# Reviewing a minibinder against the 3-isopropylmalate dehydratase small subunit

This site on the small subunit of 3-isopropylmalate dehydratase mixes two kinds of chemistry. Leucines, isoleucines and prolines lie among arginines and lysines, so a binder has to cover nonpolar surface while accommodating positive charge.

Target sequence: MKIWRYGDNIDTDMLFPGKYVYTCSIAEEIKPHLLEDLDPSFSKNVKEGDIIIAGKNFGCGSSREQPVIGLKAVGIKTVIAISYARIFYRSAINQGLFLIECPEAVEAYSDGDKVEIDMENGKIFVGNKTFIFPKLPEQIIAIRDAGGLLEYTRQKLKKR

Starting binder, 63 residues: PSEFAPMFQEMAANPGLRGYLEAFKEVFAEEAEATLPKLGGEEREELAREVRIILADFDRALQ

Predicted complex (target, then binder):
Amino acid sequence: MKIWRYGDNIDTDMLFPGKYVYTCSIAEEIKPHLLEDLDPSFSKNVKEGDIIIAGKNFGCGSSREQPVIGLKAVGIKTVIAISYARIFYRSAINQGLFLIECPEAVEAYSDGDKVEIDMENGKIFVGNKTFIFPKLPEQIIAIRDAGGLLEYTRQKLKKR
Amino acid sequence: PSEFAPMFQEMAANPGLRGYLEAFKEVFAEEAEATLPKLGGEEREELAREVRIILADFDRALQ
């Protein structure tokens, strides 16, 4: 519904302030502080199905799960960025947050553009333009829904 | 090879998914390191064997 547009080098402290890391560990504690320093309006106005669009190196900085836990809890299921810090990519996979790397879509976006994502067909619609991103294999979705590849494997071994 | 080997090969062949696959391996390896020491006996041995097979499939796809 709403597009939250940010720039380059959005680090983990910008996503969730470090001063709360040792006192906020569950979703309800994390949510009120999301983007507190970068965009104080975010936690108050974000809704299920909202999308973040960002530039290069999204999620840089320290390895933390709180930013991803919080983003999912407020309804952000997908981020579109030019690129991601490797450590944030790993956190997103752990928590099941979809990260789309699509520089062309980010560069095409102008304030007020409608954005729609067709995950099933690997398409992003920005205004009247269409961009393609690599669709994840369906097996990946089943693995994520089981709680990750290790847990998926454990469950299959138990069902022998 | 594990049942995941064809999927890993498909992802590795796609430049847009290779980064995802690399991160996917790292997450899997980290989870295995955290979990296996907590298991005992036959369950640990069975899972460890599968972990080794799956990691080899990752490595073959990513080489």
């Amino acid at each position: 519904m709403k597009i939250w547009r940010y720039g380059d080098n959005i680090d983990t402290d910008m996503l969730f302030p470090g001063k709360y890391v040792y006192t906020c560990s569950i979703a309800e504690e994390i949510k009120p502080h999301l983007l507190e320093d970068l965009d104080p309006s975010f936690s108050k106005n974000v809704k299920e199905g909202d999308i973040i669009i960002a530039g290069k190196n999204f999620g840089c900085g320290s390895s933390r799960e709180q930013p991803v836990i919080g983003l999912k809890a407020v309804g952000i299921k997908t981020v579109i960025a030019i690129s991601y810090a490797r450590i944030f990519y790993r956190s997103a996979i752990n928590q099941g947050l979809f990260l789309i790397e699509c520089p062309e879509a980010v560069e095409a976006y102008s304030d007020g553009d409608k954005v729609e994502i067709d995950m099933e067909n690997g398409k992003i619609f920005v205004g009247n333009k269409t961009f393609i991103f690599p669709k994840l294999p369906e097996q990946i979705i089943a693995i994520r829904d089981a709680g990750g590849l290790l847990e998926y494997t454990r469950q299959k071994l138990k069902k022998r | 090879p594990s049942e995941f080997a064809p999927m890993f090969q498909e992802m590795a062949a796609n430049p847009g998914l290779r980064g995802y696959l690399e991160a996917f391996k790292e997450v899997f390896a980290e989870e295995a390191e955290a979990t296996l020491p907590k298991l005992g006996g036959e369950e640990r041995e069975e899972l460890a064997r599968e972990v080794r097979i799956i990691l080899a499939d990752f490595d073959r796809a990513l080489q």

Every structure and outcome here is computed, and no binding has been measured.

The binder has three helices. Helix 1 lies against the target around P137, Q139 and I140. Helix 2 runs from the target's R86 and R90 past I93 to L149 and L150, and helix 3 follows the target from L149 to R160.

Each round makes one or two swaps in the incumbent, the best design so far. Swapped residues always belong to the binder, and their contact partners to the target.

## Round 1: Y20F and F28V

On helix 2, Y20 rests against target Y89, I93, L136 and I140, while F28 covers L149 and L150. If Y20F and F28V are introduced, binding is predicted to stay about the same, so the incumbent stands.

F20 keeps the same partners without the hydroxyl. V28 reaches only L149, but binder V51 now meets target L150, which may compensate.

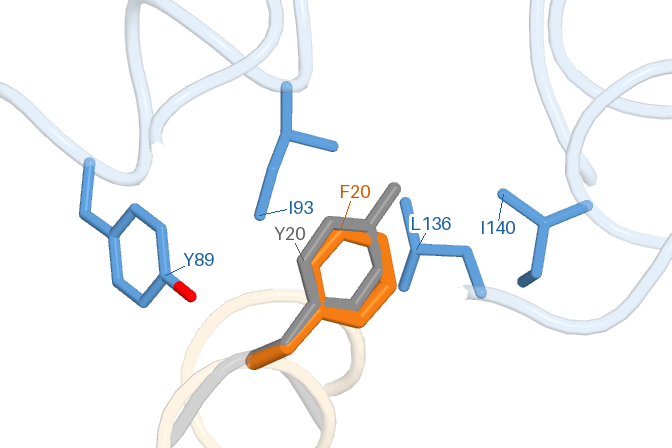
Y20F beside target Y89, I93, L136 and I140, with the old side chain gray, the new one orange and target residues blue. Only one of the repeated predictions is pictured each time, with dashes for its possible hydrogen bonds; only those that persist from model to model count as bonds in the text.

## Round 2: F4L

F4, on helix 1, touches target Q139, I143, L149 and Y152. The F4L variant gives predicted parity in affinity and is not kept.

Leucine retains only L149. The ring's wider reach appears dispensable here, though the contacts do not explain why.

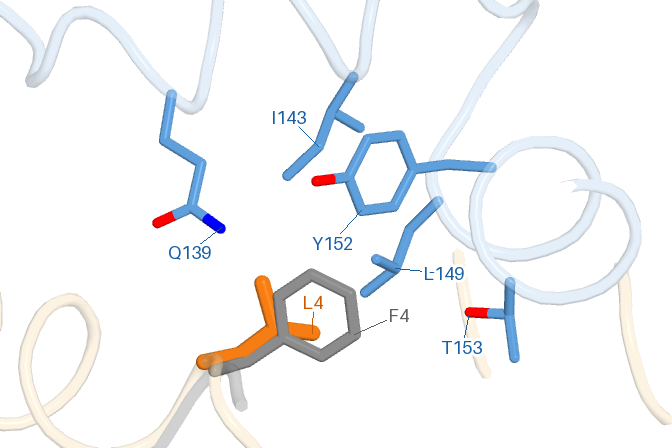
F4L with target Q139, I143, L149 and Y152.

## Round 3: F24I and F28M

On helix 2, F24 sits among target I93, I140, I143 and L149, and F28 meets L149 and L150. Under the F24I and F28M variant, the modelled interaction is essentially unaffected. Neither swap is adopted.

I24 keeps I93 and L149, while M28 preserves the ring's partners. Nonaromatic hydrophobic side chains can apparently serve at these positions.

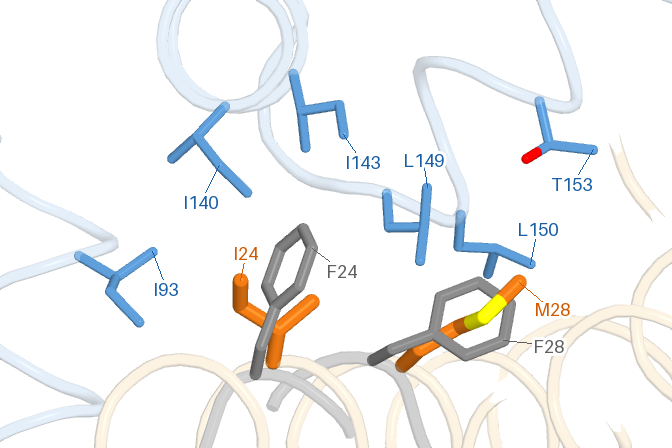
F24I and F28M among target I93, I140, I143, L149 and L150.

## Round 4: A23E and L47F

A23 on helix 2 touches target Y89, and L47 on helix 3 lies against L150, R154 and L157. Together, A23E and L47F weaken predicted affinity and are dropped.

E23 trades Y89 for I93 and a salt bridge to R86, and F47 adds T153. The added contacts do not account for the loss. Partly burying a carboxylate or crowding in a ring could be responsible.

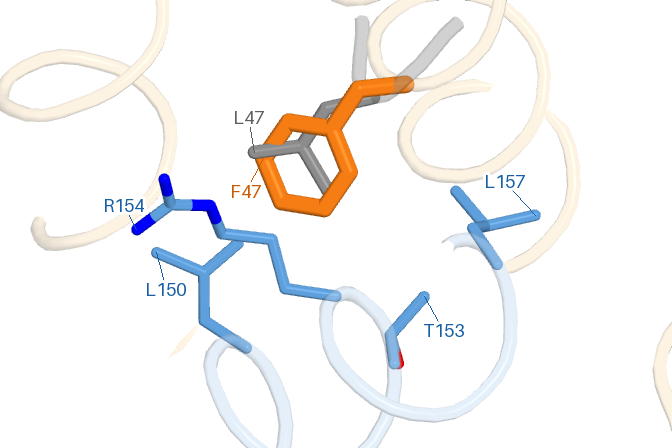
L47F against target L150, T153, R154 and L157.

## Round 5: M7I and N14Q

M7 on helix 1 contacts target P137, Q139 and I140, and N14 in the following loop contacts P134. With M7I and N14Q in place, the binder is predicted to match the incumbent, which stays.

I7 lets go of Q139 but holds its nonpolar partners, and Q14 remains on P134. That preserved coverage may be enough.

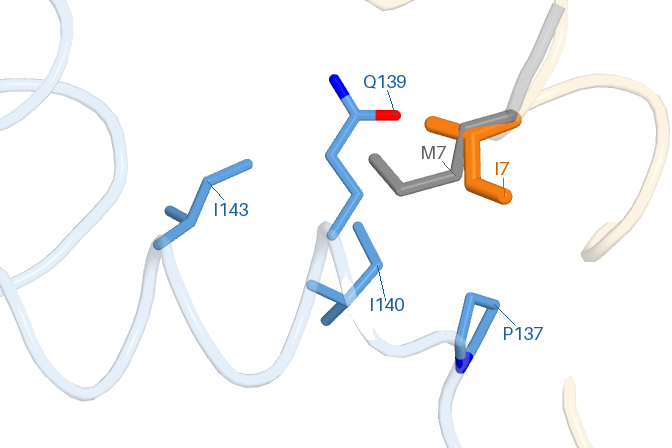
M7I near target P137, Q139, I140 and I143.

## Round 6: A23V and E30D

On helix 2, A23 reaches only target Y89, and E30 forms a salt bridge with R90. If A23V and E30D are introduced, binding is expected to improve. Both enter the incumbent.

V23 extends across Y89, R90 and I93, while the shorter D30 keeps the bridge. Extra nonpolar coverage from valine is a plausible cause, although the swaps are not tested separately.

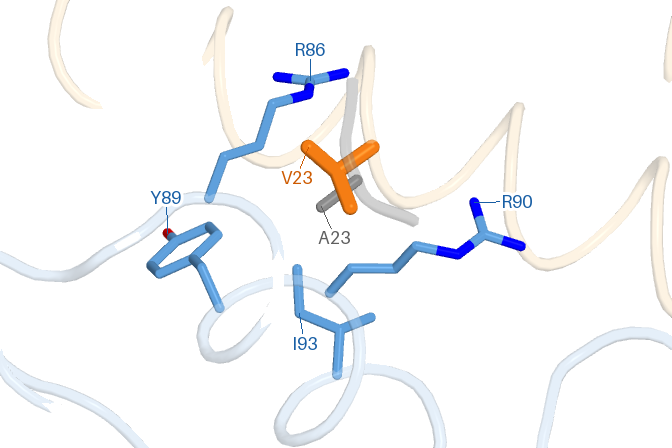
A23V with target R86, Y89, R90 and I93.

## Round 7: V27I

V27, midway along helix 2, leans on target R90 and N94. The V27I variant yields a predicted affinity gain and becomes the incumbent.

I27 contacts R90 and I93. Its extra carbon probably lets it reach the hydrophobic I93 while staying against the arginine, whose side chain offers a nonpolar stem as well as a charge.

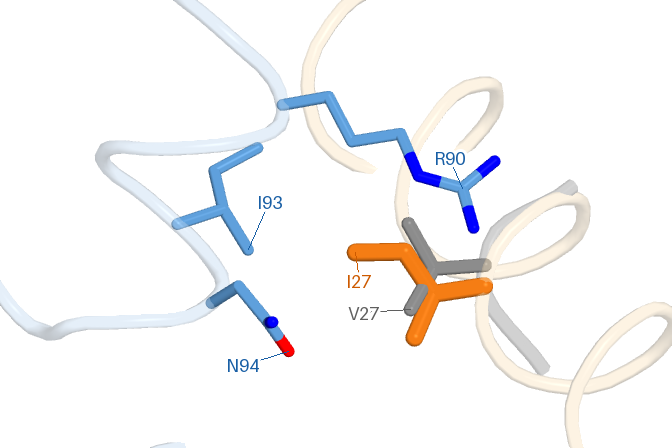
V27I beside target R90, I93 and N94.

## Round 8: E26I and E50L

E26 on helix 2 pairs with target R86. E50 on helix 3 touches T153 and L157 and pairs with R160. Under the E26I and E50L variant, the computed interaction is strongly disfavoured, and both swaps are discarded.

I26 only grazes R86 and R90, while L50 keeps T153 and L157 without the salt bridge. Depriving these arginines of acidic partners likely explains the loss, though each swap's share is unknown.

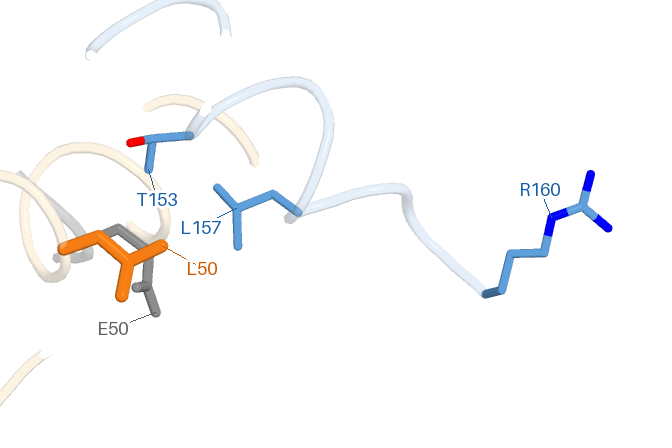
E50L with target T153, L157 and R160.

## Round 9: F24L and I27V

F24 currently contacts target I140, I143 and L149, and I27 contacts R90 and I93. Combining F24L with I27V lowers predicted affinity, so the incumbent holds.

L24 makes only glancing contact with I93 and I140, and V27 returns to R90 and N94. Undoing round 7 could be enough to explain this, leaving the effect of F24L unclear.

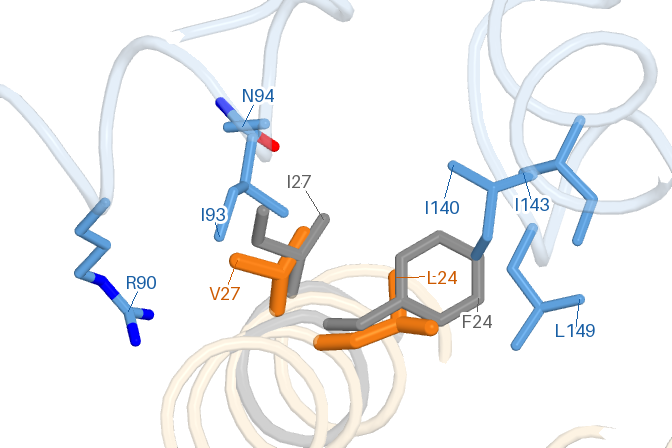
I27V and F24L among target R90, I93, N94, I140, I143 and L149.

## Round 10: F8M and E22Y

F8 on helix 1 just brushes target L149, and E22 on helix 2 scarcely reaches R86. With F8M and E22Y in place, the binder is modelled as level with the incumbent, and neither is retained.

Neither new side chain settles against the target, suggesting that both positions are peripheral.

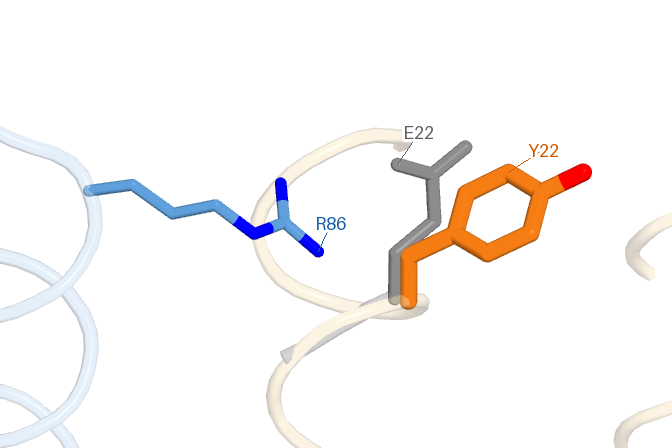
E22Y and target R86.

## Round 11: I27G

I27 lies across target R90 and I93. If I27G is introduced, binding is predicted to weaken sharply. Isoleucine stays.

G27 hardly meets R90 and N94, and binder Y20 and E46 lose target I140 and L157, respectively. Removing the side chain probably leaves a gap, and glycine may also loosen the helix.

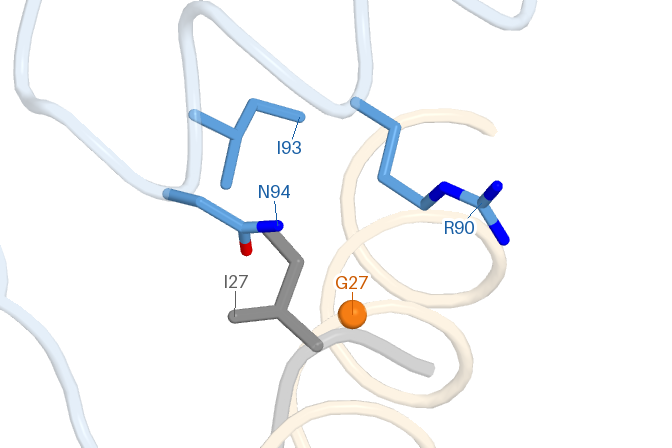
I27G beside target R90, I93 and N94.

## Round 12: F24L and E31K

F24 covers target I140, I143 and L149, while E31, further along helix 2, rests on L150. The F24L and E31K variant brings a predicted gain in affinity, and both swaps carry forward.

K31 keeps L150 and adds a hydrogen bond to N94, whereas L24 only skims I140. Binder E3 and F4 also pick up target Q139. Lysine looks the likelier contributor, combining a nonpolar stem with a hydrogen-bonding tip, but its effect is not isolated.

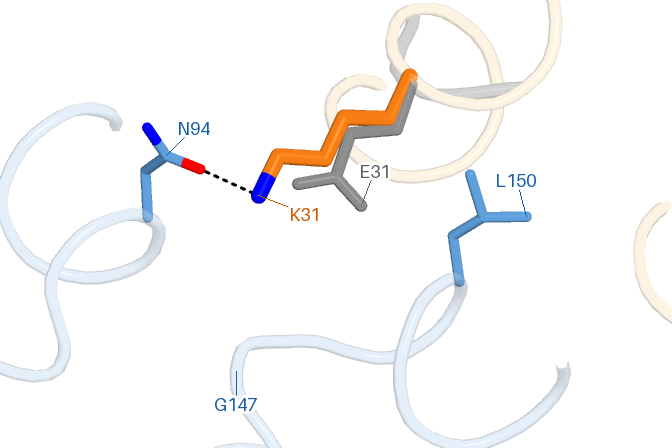
E31K with target N94, G147 and L150.

## Round 13: M7F and I27W

M7 touches target P137, Q139 and I140, and I27 now touches R90, I93 and N94. Under the M7F and I27W variant, the predicted interaction is heavily disfavoured. The incumbent remains.

F7 retains only Q139. W27 leaves R90, spreads to G147 and G148 and hydrogen-bonds to N94, while binder K31 loses its own bond to N94. Either ring may be too bulky for its place.

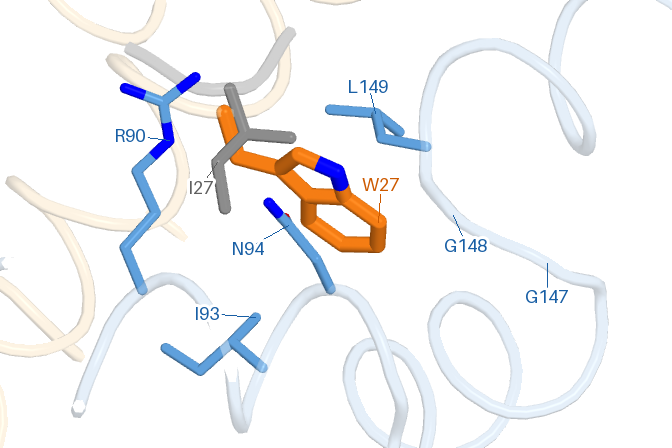
I27W among target R90, I93, N94, G147 and G148.

## Round 14: E26S and F28G

E26 now bridges to target R86 and R90, and F28 covers L149 and L150. Pairing E26S with F28G greatly weakens computed affinity, and neither is kept.

S26 offers just a hydrogen bond to R90, and G28 has no lasting contact. Lost charge pairing, lost hydrophobic coverage and a more flexible helix could all contribute.

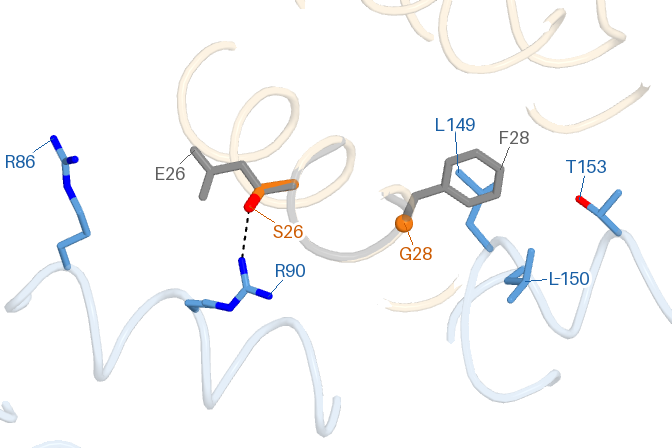
E26S and F28G with target R86, R90, L149 and L150.

## Round 15: V23L and I27D

V23 sits on target Y89, R90 and I93, a helical turn from I27 on R90, I93 and N94. With V23L and I27D in place, the binder is predicted to fall far below the incumbent, which stays.

L23 keeps its partners and adds R86. D27 forms a salt bridge with R90 but gives up the nonpolar packing. A charge pair seems a poor substitute here, although leucine may share the cost.

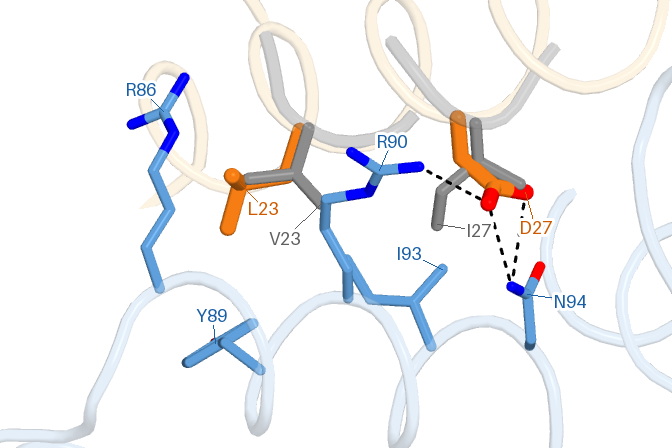
V23L and I27D against target R86, Y89, R90, I93 and N94.

## Round 16: E3V and D30E

E3, in the N-terminal loop, hydrogen-bonds to target Q139 and pairs with K156, while D30 pairs with R90. If E3V and D30E are introduced, binding is expected to change little. The incumbent is unchanged.

V3 merely brushes Q139, and E30 preserves the R90 bridge. Unless the effects cancel, E3's polar contacts matter little and either acid suits position 30, which points tentatively to A23V for the gain in round 6.

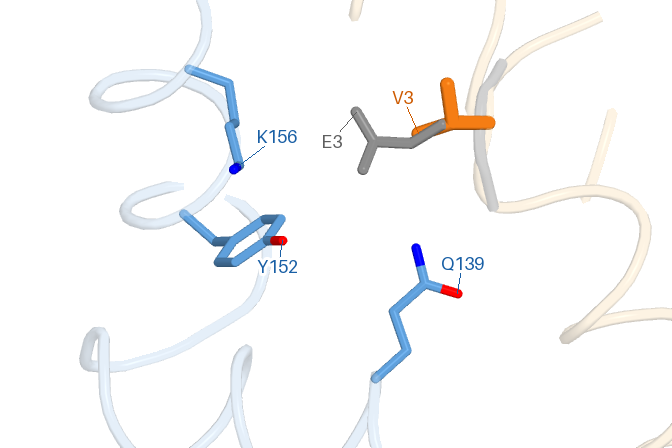
E3V near target Q139, Y152 and K156.

## Round 17: I27V

I27 contacts target R90, I93 and N94. The I27V variant, this time with no accompanying swap, shows a predicted affinity loss and is set aside.

V27 keeps R90 and N94 but misses I93, and binder E26 loses its bridge to R90. This agrees with round 7 and supports the inference that reaching I93 matters.

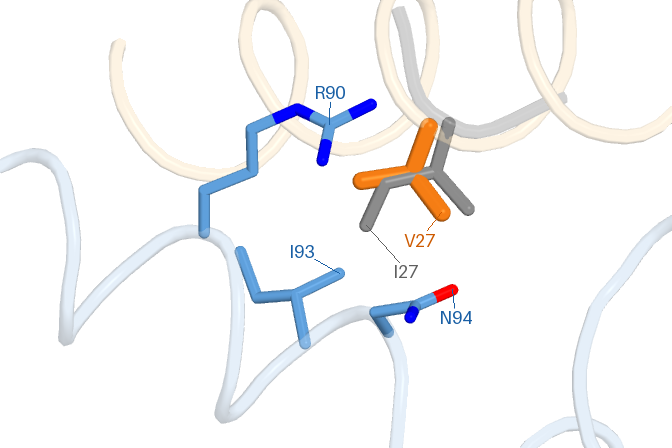
I27V beside target R90, I93 and N94.

## Round 18: M7L and M11R

On helix 1, M7 and M11 both cover target P137 and I140, with M7 also touching Q139. Under the M7L and M11R variant, the modelled interaction is disfavoured, so both methionines stay.

L7 keeps the same partners. R11 retains P137 and hydrogen-bonds to the K135 backbone but leaves I140, and binder Y20 loses target L136. Placing a charge on this nonpolar patch is the likelier problem, though M7L cannot be excluded.

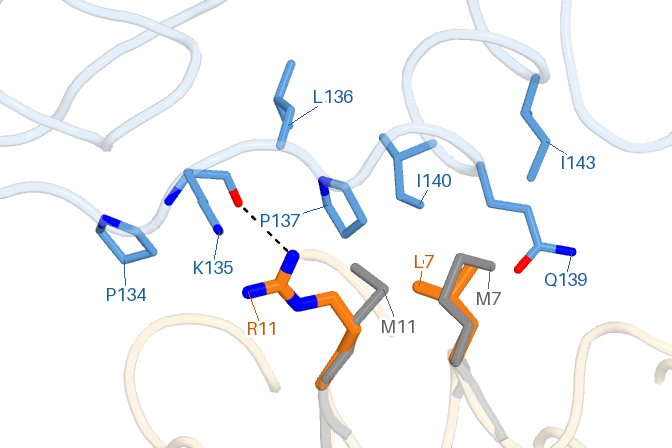
M7L and M11R with target K135, L136, P137, Q139 and I140.

## Round 19: F28I

F28 lies over target L149 and L150. F28I weakens predicted affinity and is not adopted.

I28 touches the same residues, so the contacts do not explain the loss. Valine and methionine are tolerated in rounds 1 and 3, but with companion swaps and an earlier incumbent. The ring may matter more once binder position 24 is leucine.

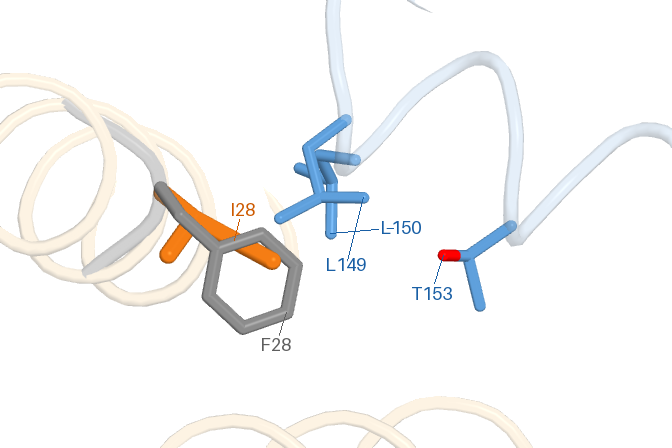
F28I against target L149, L150 and T153.

## The resulting design

The best design is the incumbent from round 12, carrying A23V, F24L, V27I, E30D and E31K, all on helix 2. It is predicted to be far better than the start, and its interface is modelled with confidence.

Final sequence: PSEFAPMFQEMAANPGLRGYLEVLKEIFADKAEATLPKLGGEEREELAREVRIILADFDRALQ

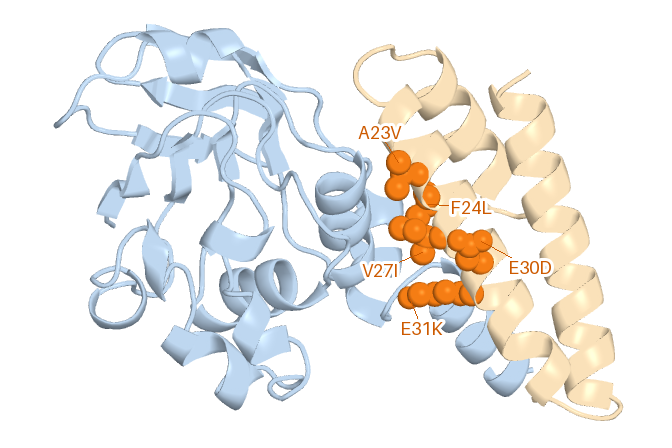
The final complex, with the target pale blue, the binder pale orange and side chains that differ from the start as orange spheres.

## What this target wants

The predictions favor aliphatic side chains over target I93, flanked by acids for R86 and R90. The firmest preference is isoleucine at binder position 27, where single swaps show valine to be worse and glycine far worse. Evidence from paired swaps supports valine at 23, glutamate at 26, either acid at 30, and lysine at 31 alongside leucine at 24.

Elsewhere, the favored design keeps binder F28 over target L149 and L150, and binder M7, M11 and Y20 on the nonpolar patch around target P137 and I140. On helix 3, L47 covers target L150 and L157, while binder E43 and E50 pair with target R154 and R160. Binder positions 3, 4, 8, 14 and 22 appear tolerant of the swaps tried.

The predictions argue against shrinking position 27 or putting isoleucine at 28 in this design. With less certainty about the individual swaps, they also disfavor tryptophan or aspartate at 27, glycine at 28, arginine at 11, and removing the acid at 26. A new salt bridge or hydrogen bond is not expected to help when it comes at the expense of well-fitted nonpolar packing.